Interviewer: How does a small protein grip a surface that mixes greasy aromatic side chains with charged ones? That is the problem at this site on a pyridoxamine 5'-phosphate oxidase N-terminal domain-containing protein.

The target sequence is: MEVVEDTLDAELEDFLARPLFCHLGTESPDGPRVSPLWFLWEDGALWIIATRSDKTFPERIEADPRTAVSIVDFDPETGRVEHVGLRGRASVEPFDGDRGERLLTQYLGPDESEWDETFRGLDEVAERYVFVRFVPETVVERDQSYAGSL

The starting binder is: GGSSVSSAQLEKMLALSVAEFEAKVDRVEAQIEILEAKVKKSGNKDAQKEVEKMKEKFDELQELMDDGDYVEAKKLFLNILALIQWFYVIFFD

Here is the predicted structure of the unmutated complex.
Amino acid sequence: MEVVEDTLDAELEDFLARPLFCHLGTESPDGPRVSPLWFLWEDGALWIIATRSDKTFPERIEADPRTAVSIVDFDPETGRVEHVGLRGRASVEPFDGDRGERLLTQYLGPDESEWDETFRGLDEVAERYVFVRFVPETVVERDQSYAGSL
Amino acid sequence: GGSSVSSAQLEKMLALSVAEFEAKVDRVEAQIEILEAKVKKSGNKDAQKEVEKMKEKFDELQELMDDGDYVEAKKLFLNILALIQWFYVIFFD
């Protein structure tokens, strides 16, 4: 992975552990598409849960694996703006329940007893899900804060 | 780590006045109605089942509020918000 710019004080792994949306850019016959998604950064890749029945980006990735990801953490009260931009390639991989659980922990917290039961049963319907695995080739890590970052 | 994110959300939610909380509940009710109309138009049965689950949990929320159990109501409300966010991530392209 080539680091094109790094002005971000946070380590990349710490930034990518925040419960933010990633904006996944994919190619399509009708032009580019952008999808706001939950993600897990693990094993040098972004992992994104999807279903083929409800989402079209898995098929777009299989047709054209070139992808980009933008992630922004923006707090207008303080003027903090932190940006990670990634370009690379994605693939569709089998769903893995343990990885799915780690992804959900990032958004729902570590105490699974407090999760809605919907989130604790993904393994029982694992065939509904796939992972999109995005491997970055280039990264931009940028602090764009305008009112004094903390 | 990330373990304190849900705790921070809960603390902020618990600090709301009853009136502030009820205003948020009203907004979410309207959002669920919009989702219900969208999924009915789409014909997506799995999405319809998820919206029915949201509605059932919203009824439970209303019962807790009617009983004055606002701590439990606020916890359930956070779970409803997570279901709505998951719904958009999984069912809308």
């Amino acid at each position: 992975m080539e680091v094109v710019e790094d002005t971000l004080d946070a380590e990349l792994e710490d930034f990518l552990a925040r419960p933010l949306f990633c904006h996944l850019g994919t190619e399509s016959p009708d032009g580019p598409r952008v999808s706001p998604l939950w993600f897990l950064w693990e094993d040098g890749a972004l992992w994104i849960i999807a279903t083929r029945s409800d989402k079209t980006f898995p098929e777009r990735i299989e047709a054209d694996p070139r992808t980009a990801v933008s992630i922004v953490d923006f707090d207008p009260e303080t003027g903090r703006v932190e940006h990670v931009g990634l370009r690379g390639r994605a693939s569709v991989e089998p769903f893995d329940g343990d990885r799915g659980e780690r992804l959900l922990t990032q958004y729902l917290g570590p105490d699974e007893s407090e999760w809605d039961e919907t989130f604790r049963g993904l393994d029982e319907v694992a065939e509904r899900y796939v992972f999109v695995r995005f491997v970055p080739e280039t990264v931009v890590e940028r602090d764009q804060s305008y009112a004094g970052s903390l | 780590g990330g373990s304190s994110v849900s705790s921070a959300q809960l603390e902020k939610m618990l600090a709301l006045s009853v009136a502030e909380f009820e205003a948020k509940v009203d907004r979410v009710e309207a959002q669920i109605e919009i989702l219900e109309a969208k999924v009915k138009k789409s014909g997506n049965k799995d999405a319809q089942k998820e919206v029915e689950k949201m509605k059932e949990k919203f009824d439970e929320l209303q019962e807790l509020m009617d009983d004055g159990d606002y701590v439990e109501a606020k916890k359930l409300f956070l779970n409803i918000l997570a279901l709505i966010q998951w719904f958009y991530v999984i069912f809308f392209d």

Designer: All the structures and changes in binding discussed here are computed, and none is measured. The binder's fourth helix supplies the nonpolar core, with Trp86 against the target's Trp38, Ile49, Leu104, Phe119, Leu122 and Tyr129. Its third helix and tail add polar contacts.

Interviewer: What does A82P do, in the fourth helix?

Designer: It is expected to make a weaker binder. Ala82 rests against the target's Phe119, and proline reaches Leu108 as well. But proline lacks the amide hydrogen a helix uses for hydrogen bonding, so backbone strain may outweigh the added contact.

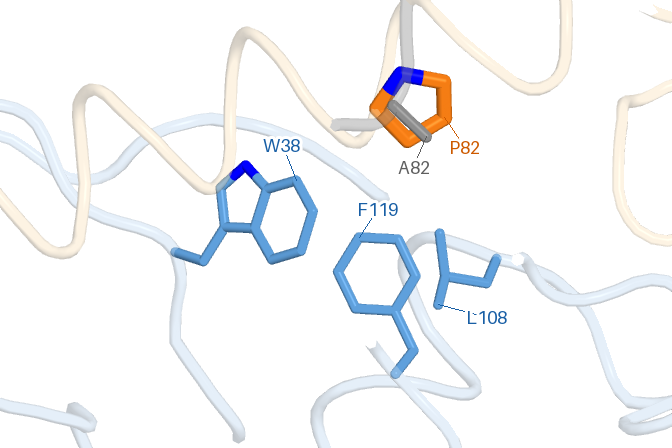
A82P beside target Trp38, Leu108 and Phe119, with the old side chain gray, the new one orange and target residues blue. Here and below, any dashes link polar atoms that lie close in one sampled model; only those that persist from model to model count as bonds in the text.

Interviewer: And K57F, in the third helix?

Designer: This variant is expected to be a much weaker binder, and it has no reliable bound structure. The binder's Lys57 forms salt bridges with the target's Asp116 and Glu117. An uncharged ring cannot pair with those carboxylates, which probably explains the loss.

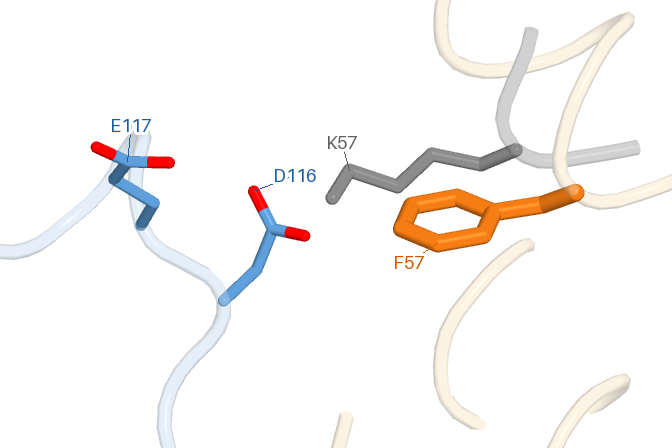
K57F with target Asp116 and Glu117.

Interviewer: What about S6L, K53R, L83Y and D93T together?

Designer: The prediction is a far weaker binder, with its placement uncertain. In the running best, Leu83 lies against the target's Asp116, Thr118 and Phe119, Lys53 hydrogen-bonds to target Thr118, and Asp93 pairs with target Arg60. Tyrosine may crowd the first site and threonine removes the tail's side-chain charge, but no mutation can be singled out.

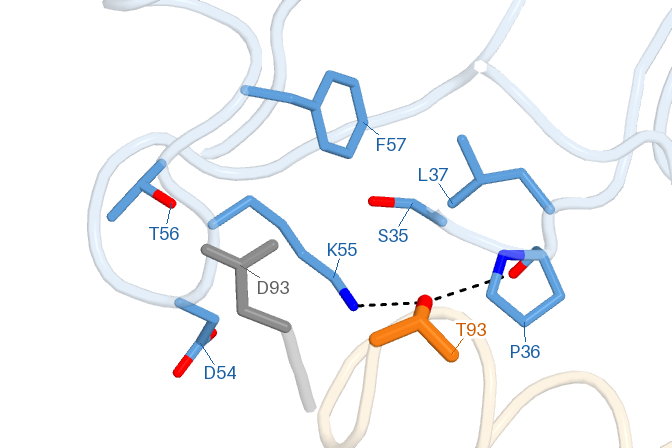
D93T near target Lys55, Thr56 and Phe57.

Interviewer: How does G1S fare?

Designer: Predicted binding is essentially unchanged. Neither glycine nor serine at the binder's tip makes lasting contact with the target, so the starting design remains the running best.

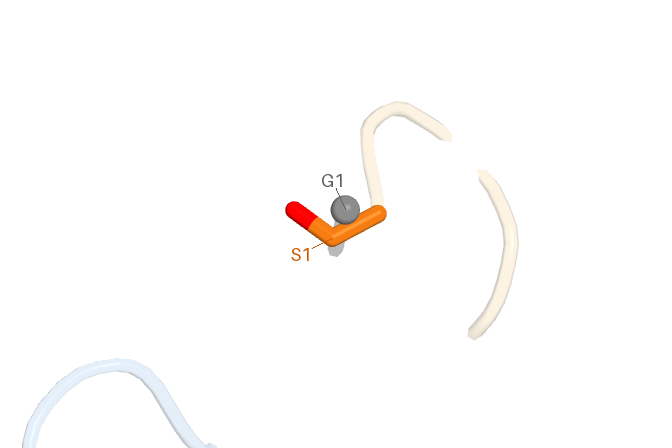
G1S, with no target residue close enough to be drawn.

Interviewer: Suppose we combine K53N, A82I, F91Y and D93E.

Designer: That is expected to be about as strong a binder, and it is not kept. The binder's Asn53 hydrogen-bonds to target Asp116 as well as Thr118, Ile82 reaches target Leu108, and Tyr91 hydrogen-bonds to target Arg128. Glu93 adds a salt bridge to target Arg33, while Asn79 loses its bond to the target's Glu114 backbone. More contacts need not mean better predicted binding.

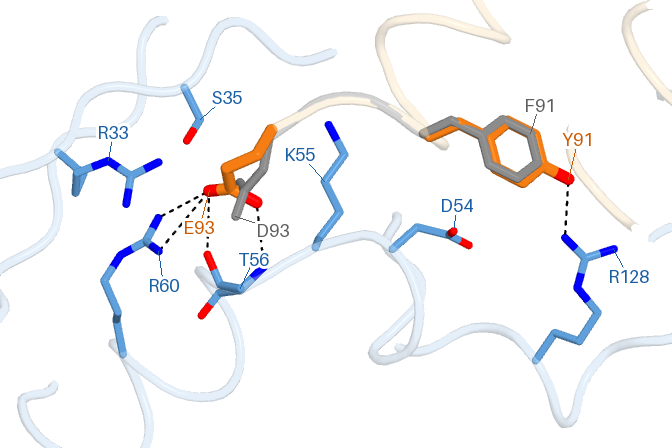
D93E and F91Y with target Arg33, Asp54, Thr56, Arg60 and Arg128.

Interviewer: What happens with E50Q, K57G, N79R and I90Y?

Designer: A much weaker binder is expected, and no dependable complex emerges. Glycine removes the binder's Lys57 salt bridges and tends to loosen a helix, which fits the K57F result. Still, replacing Asn79, or enlarging Ile90 where it grazes the target's Ile49 and Tyr129, could also contribute.

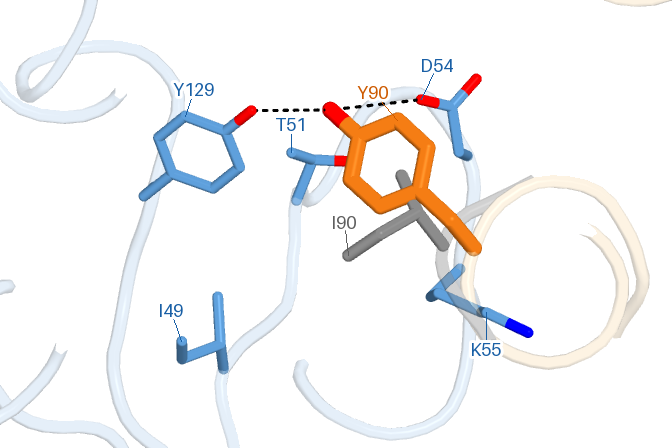
I90Y among target Ile49, Thr51, Lys55 and Tyr129.

Interviewer: And the set D46E, L83Q, Q85H and I90L?

Designer: It is predicted to bind far more weakly, with no trustworthy pose. Glutamine puts a polar amide where the binder's Leu83 meets the target's Phe119, and histidine alters what Gln85 presents to target Phe21 and Trp38. Either might disturb the core, though the effects cannot be separated.

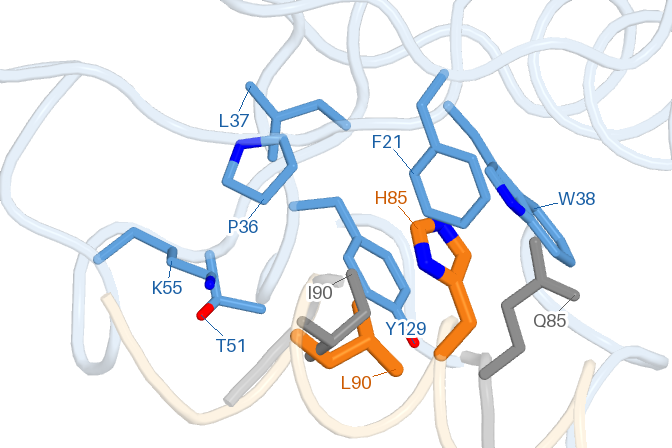
I90L and Q85H near target Phe21, Trp38 and Tyr129.

Interviewer: Where do E50K, K57L, A82H and I90V lead?

Designer: To a variant expected to be a much weaker binder, whose position on the target is unresolved. Leucine, like phenylalanine and glycine, cannot replace the charge of the binder's Lys57. That is a plausible cause, although histidine also brings polar bulk beside the target's Phe119.

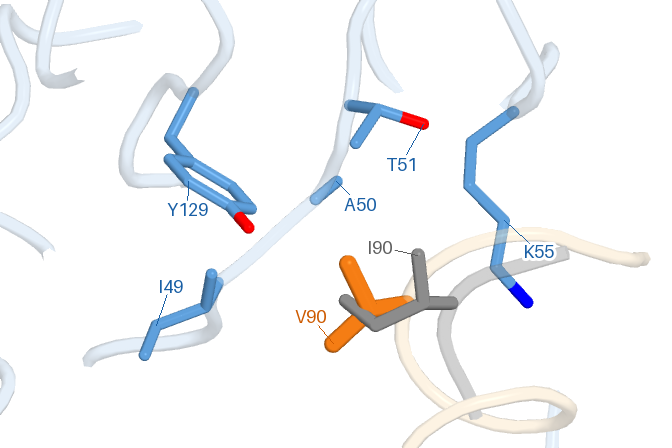
I90V with target Ile49, Ala50, Thr51 and Tyr129.

Interviewer: What about S3Q, S6F, L83A and F91Y?

Designer: Predicted binding falls sharply. Ala83 only brushes the target's Thr118 and Phe119, where leucine fits snugly, and the binder's Trp86 loses contact with target Tyr129. Tyr91 gains its hydrogen bond to target Arg128 without rescuing the variant. Larger, polar and smaller replacements for Leu83 all accompany large losses, suggesting that leucine's shape matters, though none is tested alone.

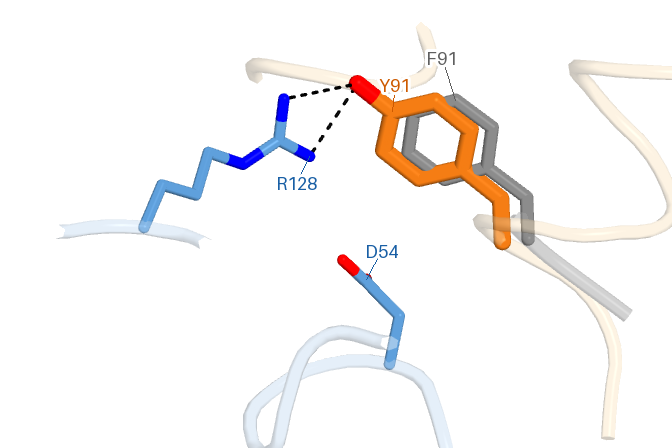
F91Y with target Asp54 and Arg128.

Interviewer: What does V89I do, near the end of the fourth helix?

Designer: It is expected to be a stronger binder and becomes the running best. Valine's side chain touches the target's Trp38, while isoleucine also reaches Phe21 and Leu37, keeping the backbone hydrogen bond to target Lys55. The binder's Ile90 settles against target Tyr129 too. The extra carbon seems to fill spare nonpolar space.

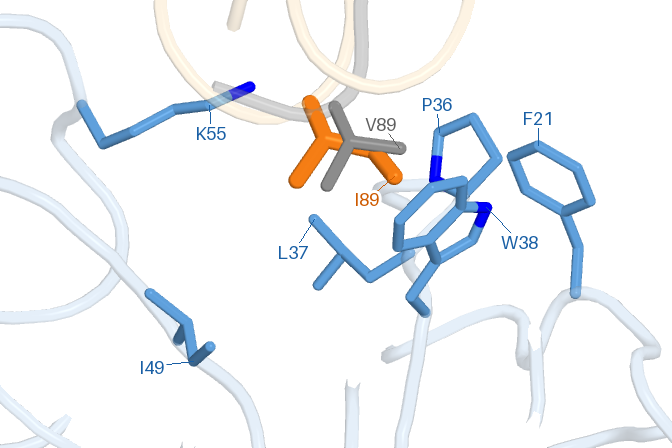
V89I with target Phe21, Leu37, Trp38 and Lys55.

Interviewer: On that background, what of G1S, S3G, S6P and F92V?

Designer: A stronger binder is expected, so all four carry forward. Ser6 scarcely meets the target's Leu108 and Gly109, whereas Pro6 sits against them. At the start of the first helix, proline's missing amide hydrogen should cost little. Val92 keeps the backbone bond to target Lys55, though Lys57 loses some packing against target Asp116. Proline is a plausible contributor, but the gain belongs to the group.

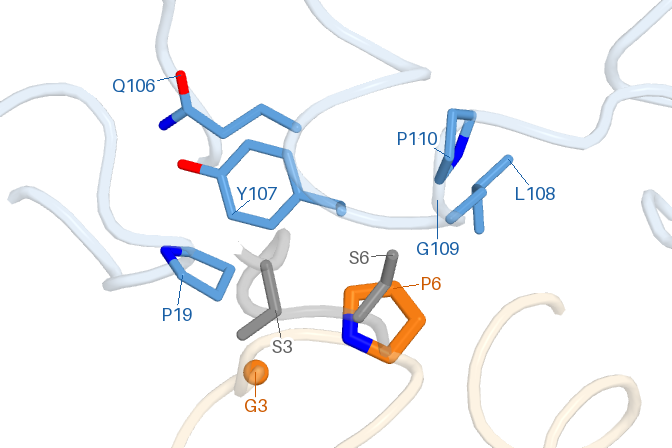
S6P and S3G near target Pro19, Tyr107, Leu108 and Gly109.

Interviewer: How about S4Q, N44L, E50W and D93Y?

Designer: The expectation is a weaker binder. Leu44 gives up asparagine's hydrogen bond to the target's Asp54. Tyr93 finds target Ser35, Pro36, Leu37 and Phe57, but abandons aspartate's links to target Arg33 and Thr56. The binder's Tyr88 and Ile89 also lose their backbone bonds to target Lys55. The new packing apparently fails to repay the lost polar network.

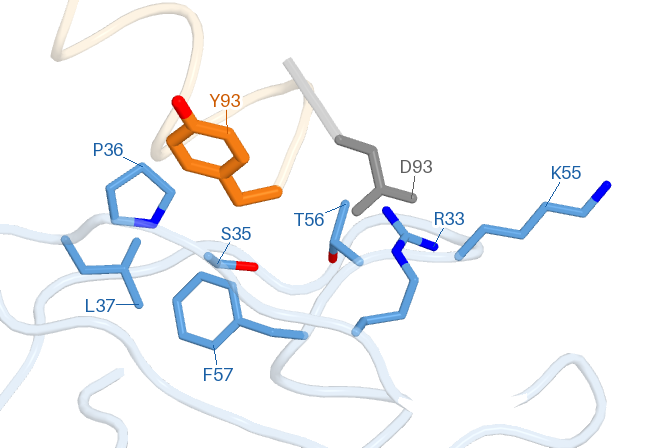
D93Y among target Arg33, Pro36, Leu37, Thr56 and Phe57.

Interviewer: And S4L, V5T, D46E and D59A?

Designer: Together they are expected to give a stronger binder, which becomes the running best. The binder's Asp46 by now only grazes the target's Arg128, and the longer glutamate forms a salt bridge with it. Leu4 and Thr5 lightly touch target Pro19, and Ala59 stays off the interface. The bridge may help, but D46E also appears in an earlier, much weaker prediction, so it guarantees nothing.

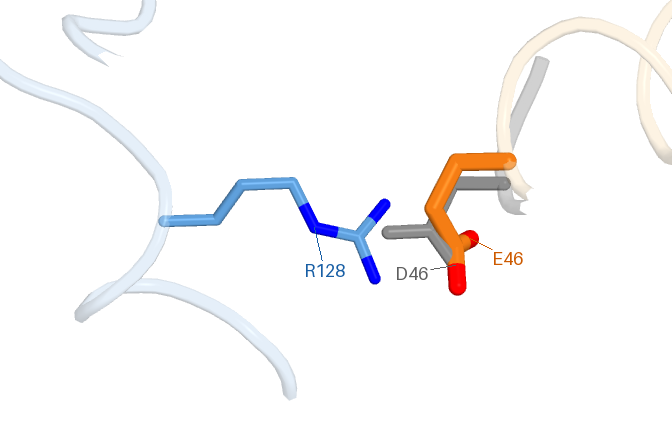
D46E with target Arg128.

Interviewer: What comes of G3M, P6M, E46D and I90M?

Designer: This variant is expected to be a weaker binder. Met3 gains the target's Pro19 and Leu20, and Met90 gains target Ile49, Ala50 and Thr51. However, Met6 keeps target Leu108 while losing proline's contacts with Tyr107 and Gly109, and the binder's Gln85 leaves target Phe21. Those losses may matter more. Asp46 still bridges to target Arg128, so a broken bridge is not the explanation.

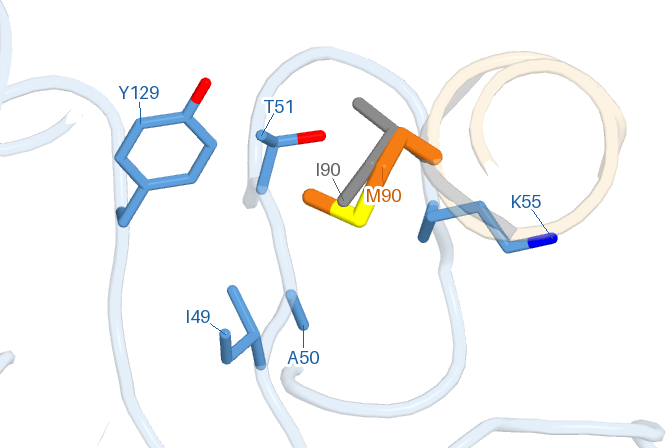
I90M with target Ile49, Ala50, Thr51 and Tyr129.

Interviewer: What about S17N, N44K, I84V and Q85D?

Designer: It is expected to be neither a stronger nor a weaker binder, so the running best stands. Lys44 forms a salt bridge with the target's Asp54 and bonds to its Ser53 backbone, while the binder's Glu46 loses target Arg128. These changes may cancel. Asp85 still lies against target Phe21 and Trp38, and the other two mutations are off the interface.

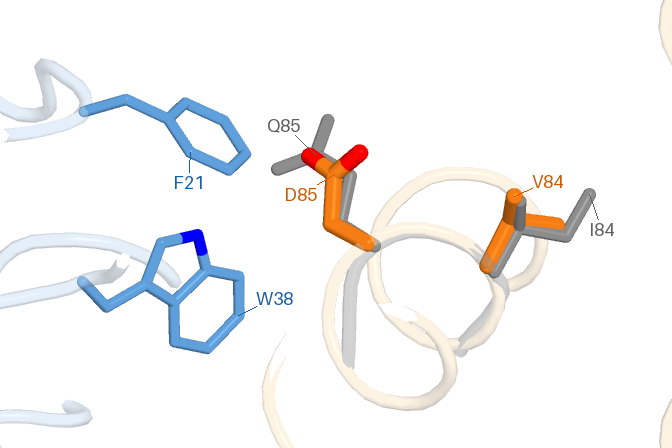
Q85D and I84V with target Phe21 and Trp38.

Interviewer: How do Q9Y, I89M, F91N and D93E compare?

Designer: They are expected to yield a weaker binder. Met89 loses isoleucine's contact with the target's Phe21 and its backbone bond to target Lys55. Asn91 hardly reaches target Asp54, where phenylalanine packs. Glu93 pairs with target Arg33 and Arg60, and Ile90 gains contacts, but a poorer fit at binder positions 89 and 91 may outweigh that.

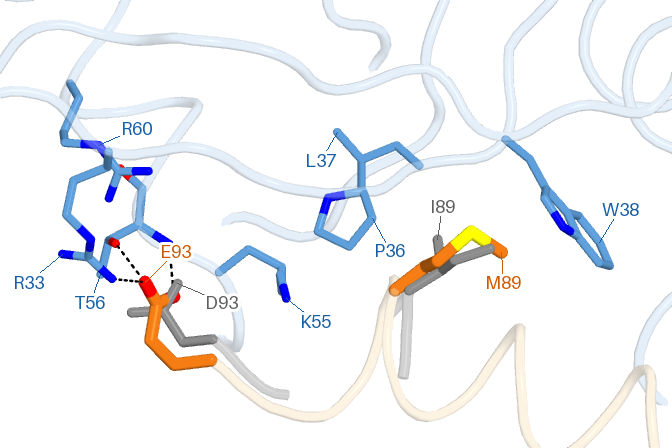
D93E and I89M with target Arg33, Leu37, Trp38, Lys55 and Arg60.

Interviewer: And G2N, F77H, N79T and F91Y?

Designer: Predicted binding stays about level, and the set is not kept. Thr79 trades asparagine's bond to the target's Glu114 backbone for packing on target Asp116. Tyr91 rests on target Asp54 much as phenylalanine does. Asn2 makes only glancing contact and His77 nothing steady, so little changes overall.

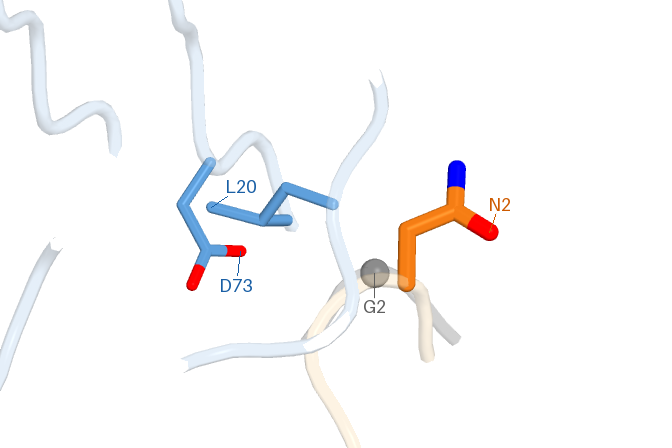
G2N near target Leu20 and Asp73.

Interviewer: What does G2N do alone?

Designer: It is expected to be a comparable binder and is not adopted. Asparagine, like glycine, only skims the target's Leu20, Asp73, Phe74 and Arg80.

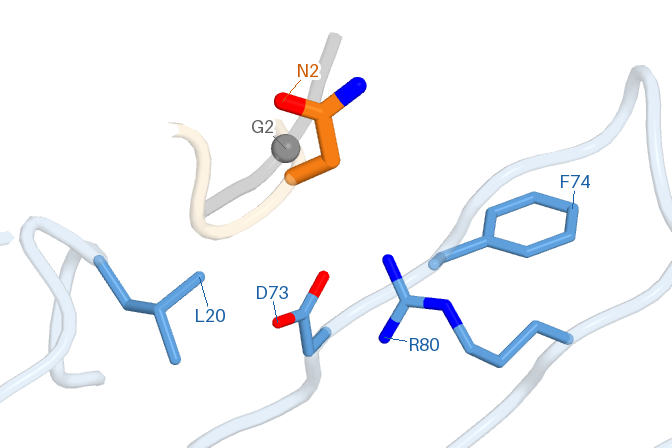
G2N with target Leu20, Asp73, Phe74 and Arg80.

Interviewer: Which design is best overall?

Designer: The one carrying G1S, S3G, S4L, V5T, S6P, D46E, D59A, V89I and F92V. It is expected to be a much stronger binder than the start, and its interface is modelled with confidence.

Its sequence is: SGGLTPSAQLEKMLALSVAEFEAKVDRVEAQIEILEAKVKKSGNKEAQKEVEKMKEKFAELQELMDDGDYVEAKKLFLNILALIQWFYIIFVD

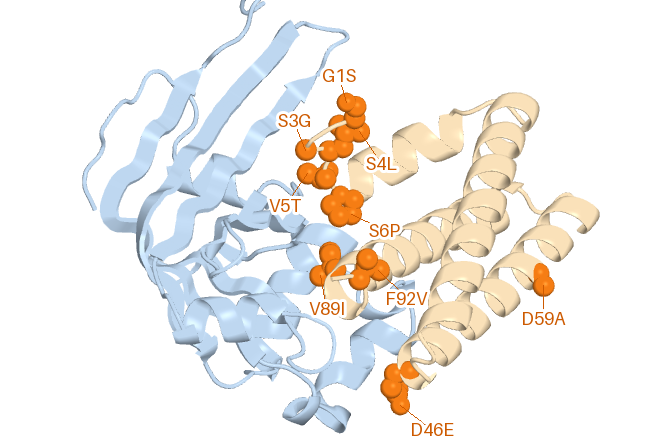
The whole final complex, with the target pale blue, the binder pale orange and side chains that differ from the start as orange spheres.

Interviewer: So what does this target want from a binder?

Designer: The predictions favor a closely fitted nonpolar core: Leu83 against the target's Phe119, Ile89 against its Phe21, Leu37 and Trp38, and Trp86 between them, though that tryptophan is never varied. Ile89 is the only gain isolated to one mutation. An aromatic ring at binder position 91 and proline at position 6 also appear to suit the site.

Around the core, they favor complementary charges, most clearly the binder's Lys57 facing target Asp116 and Glu117. With less certainty, they favor acids at binder positions 46 and 93 facing the target's arginines, and a hydrogen-bond donor at position 44 for target Asp54. They argue against removing Lys57's charge, replacing Leu83, putting proline at position 82, or trading the backbone bonds to target Lys55 for bulkier packing.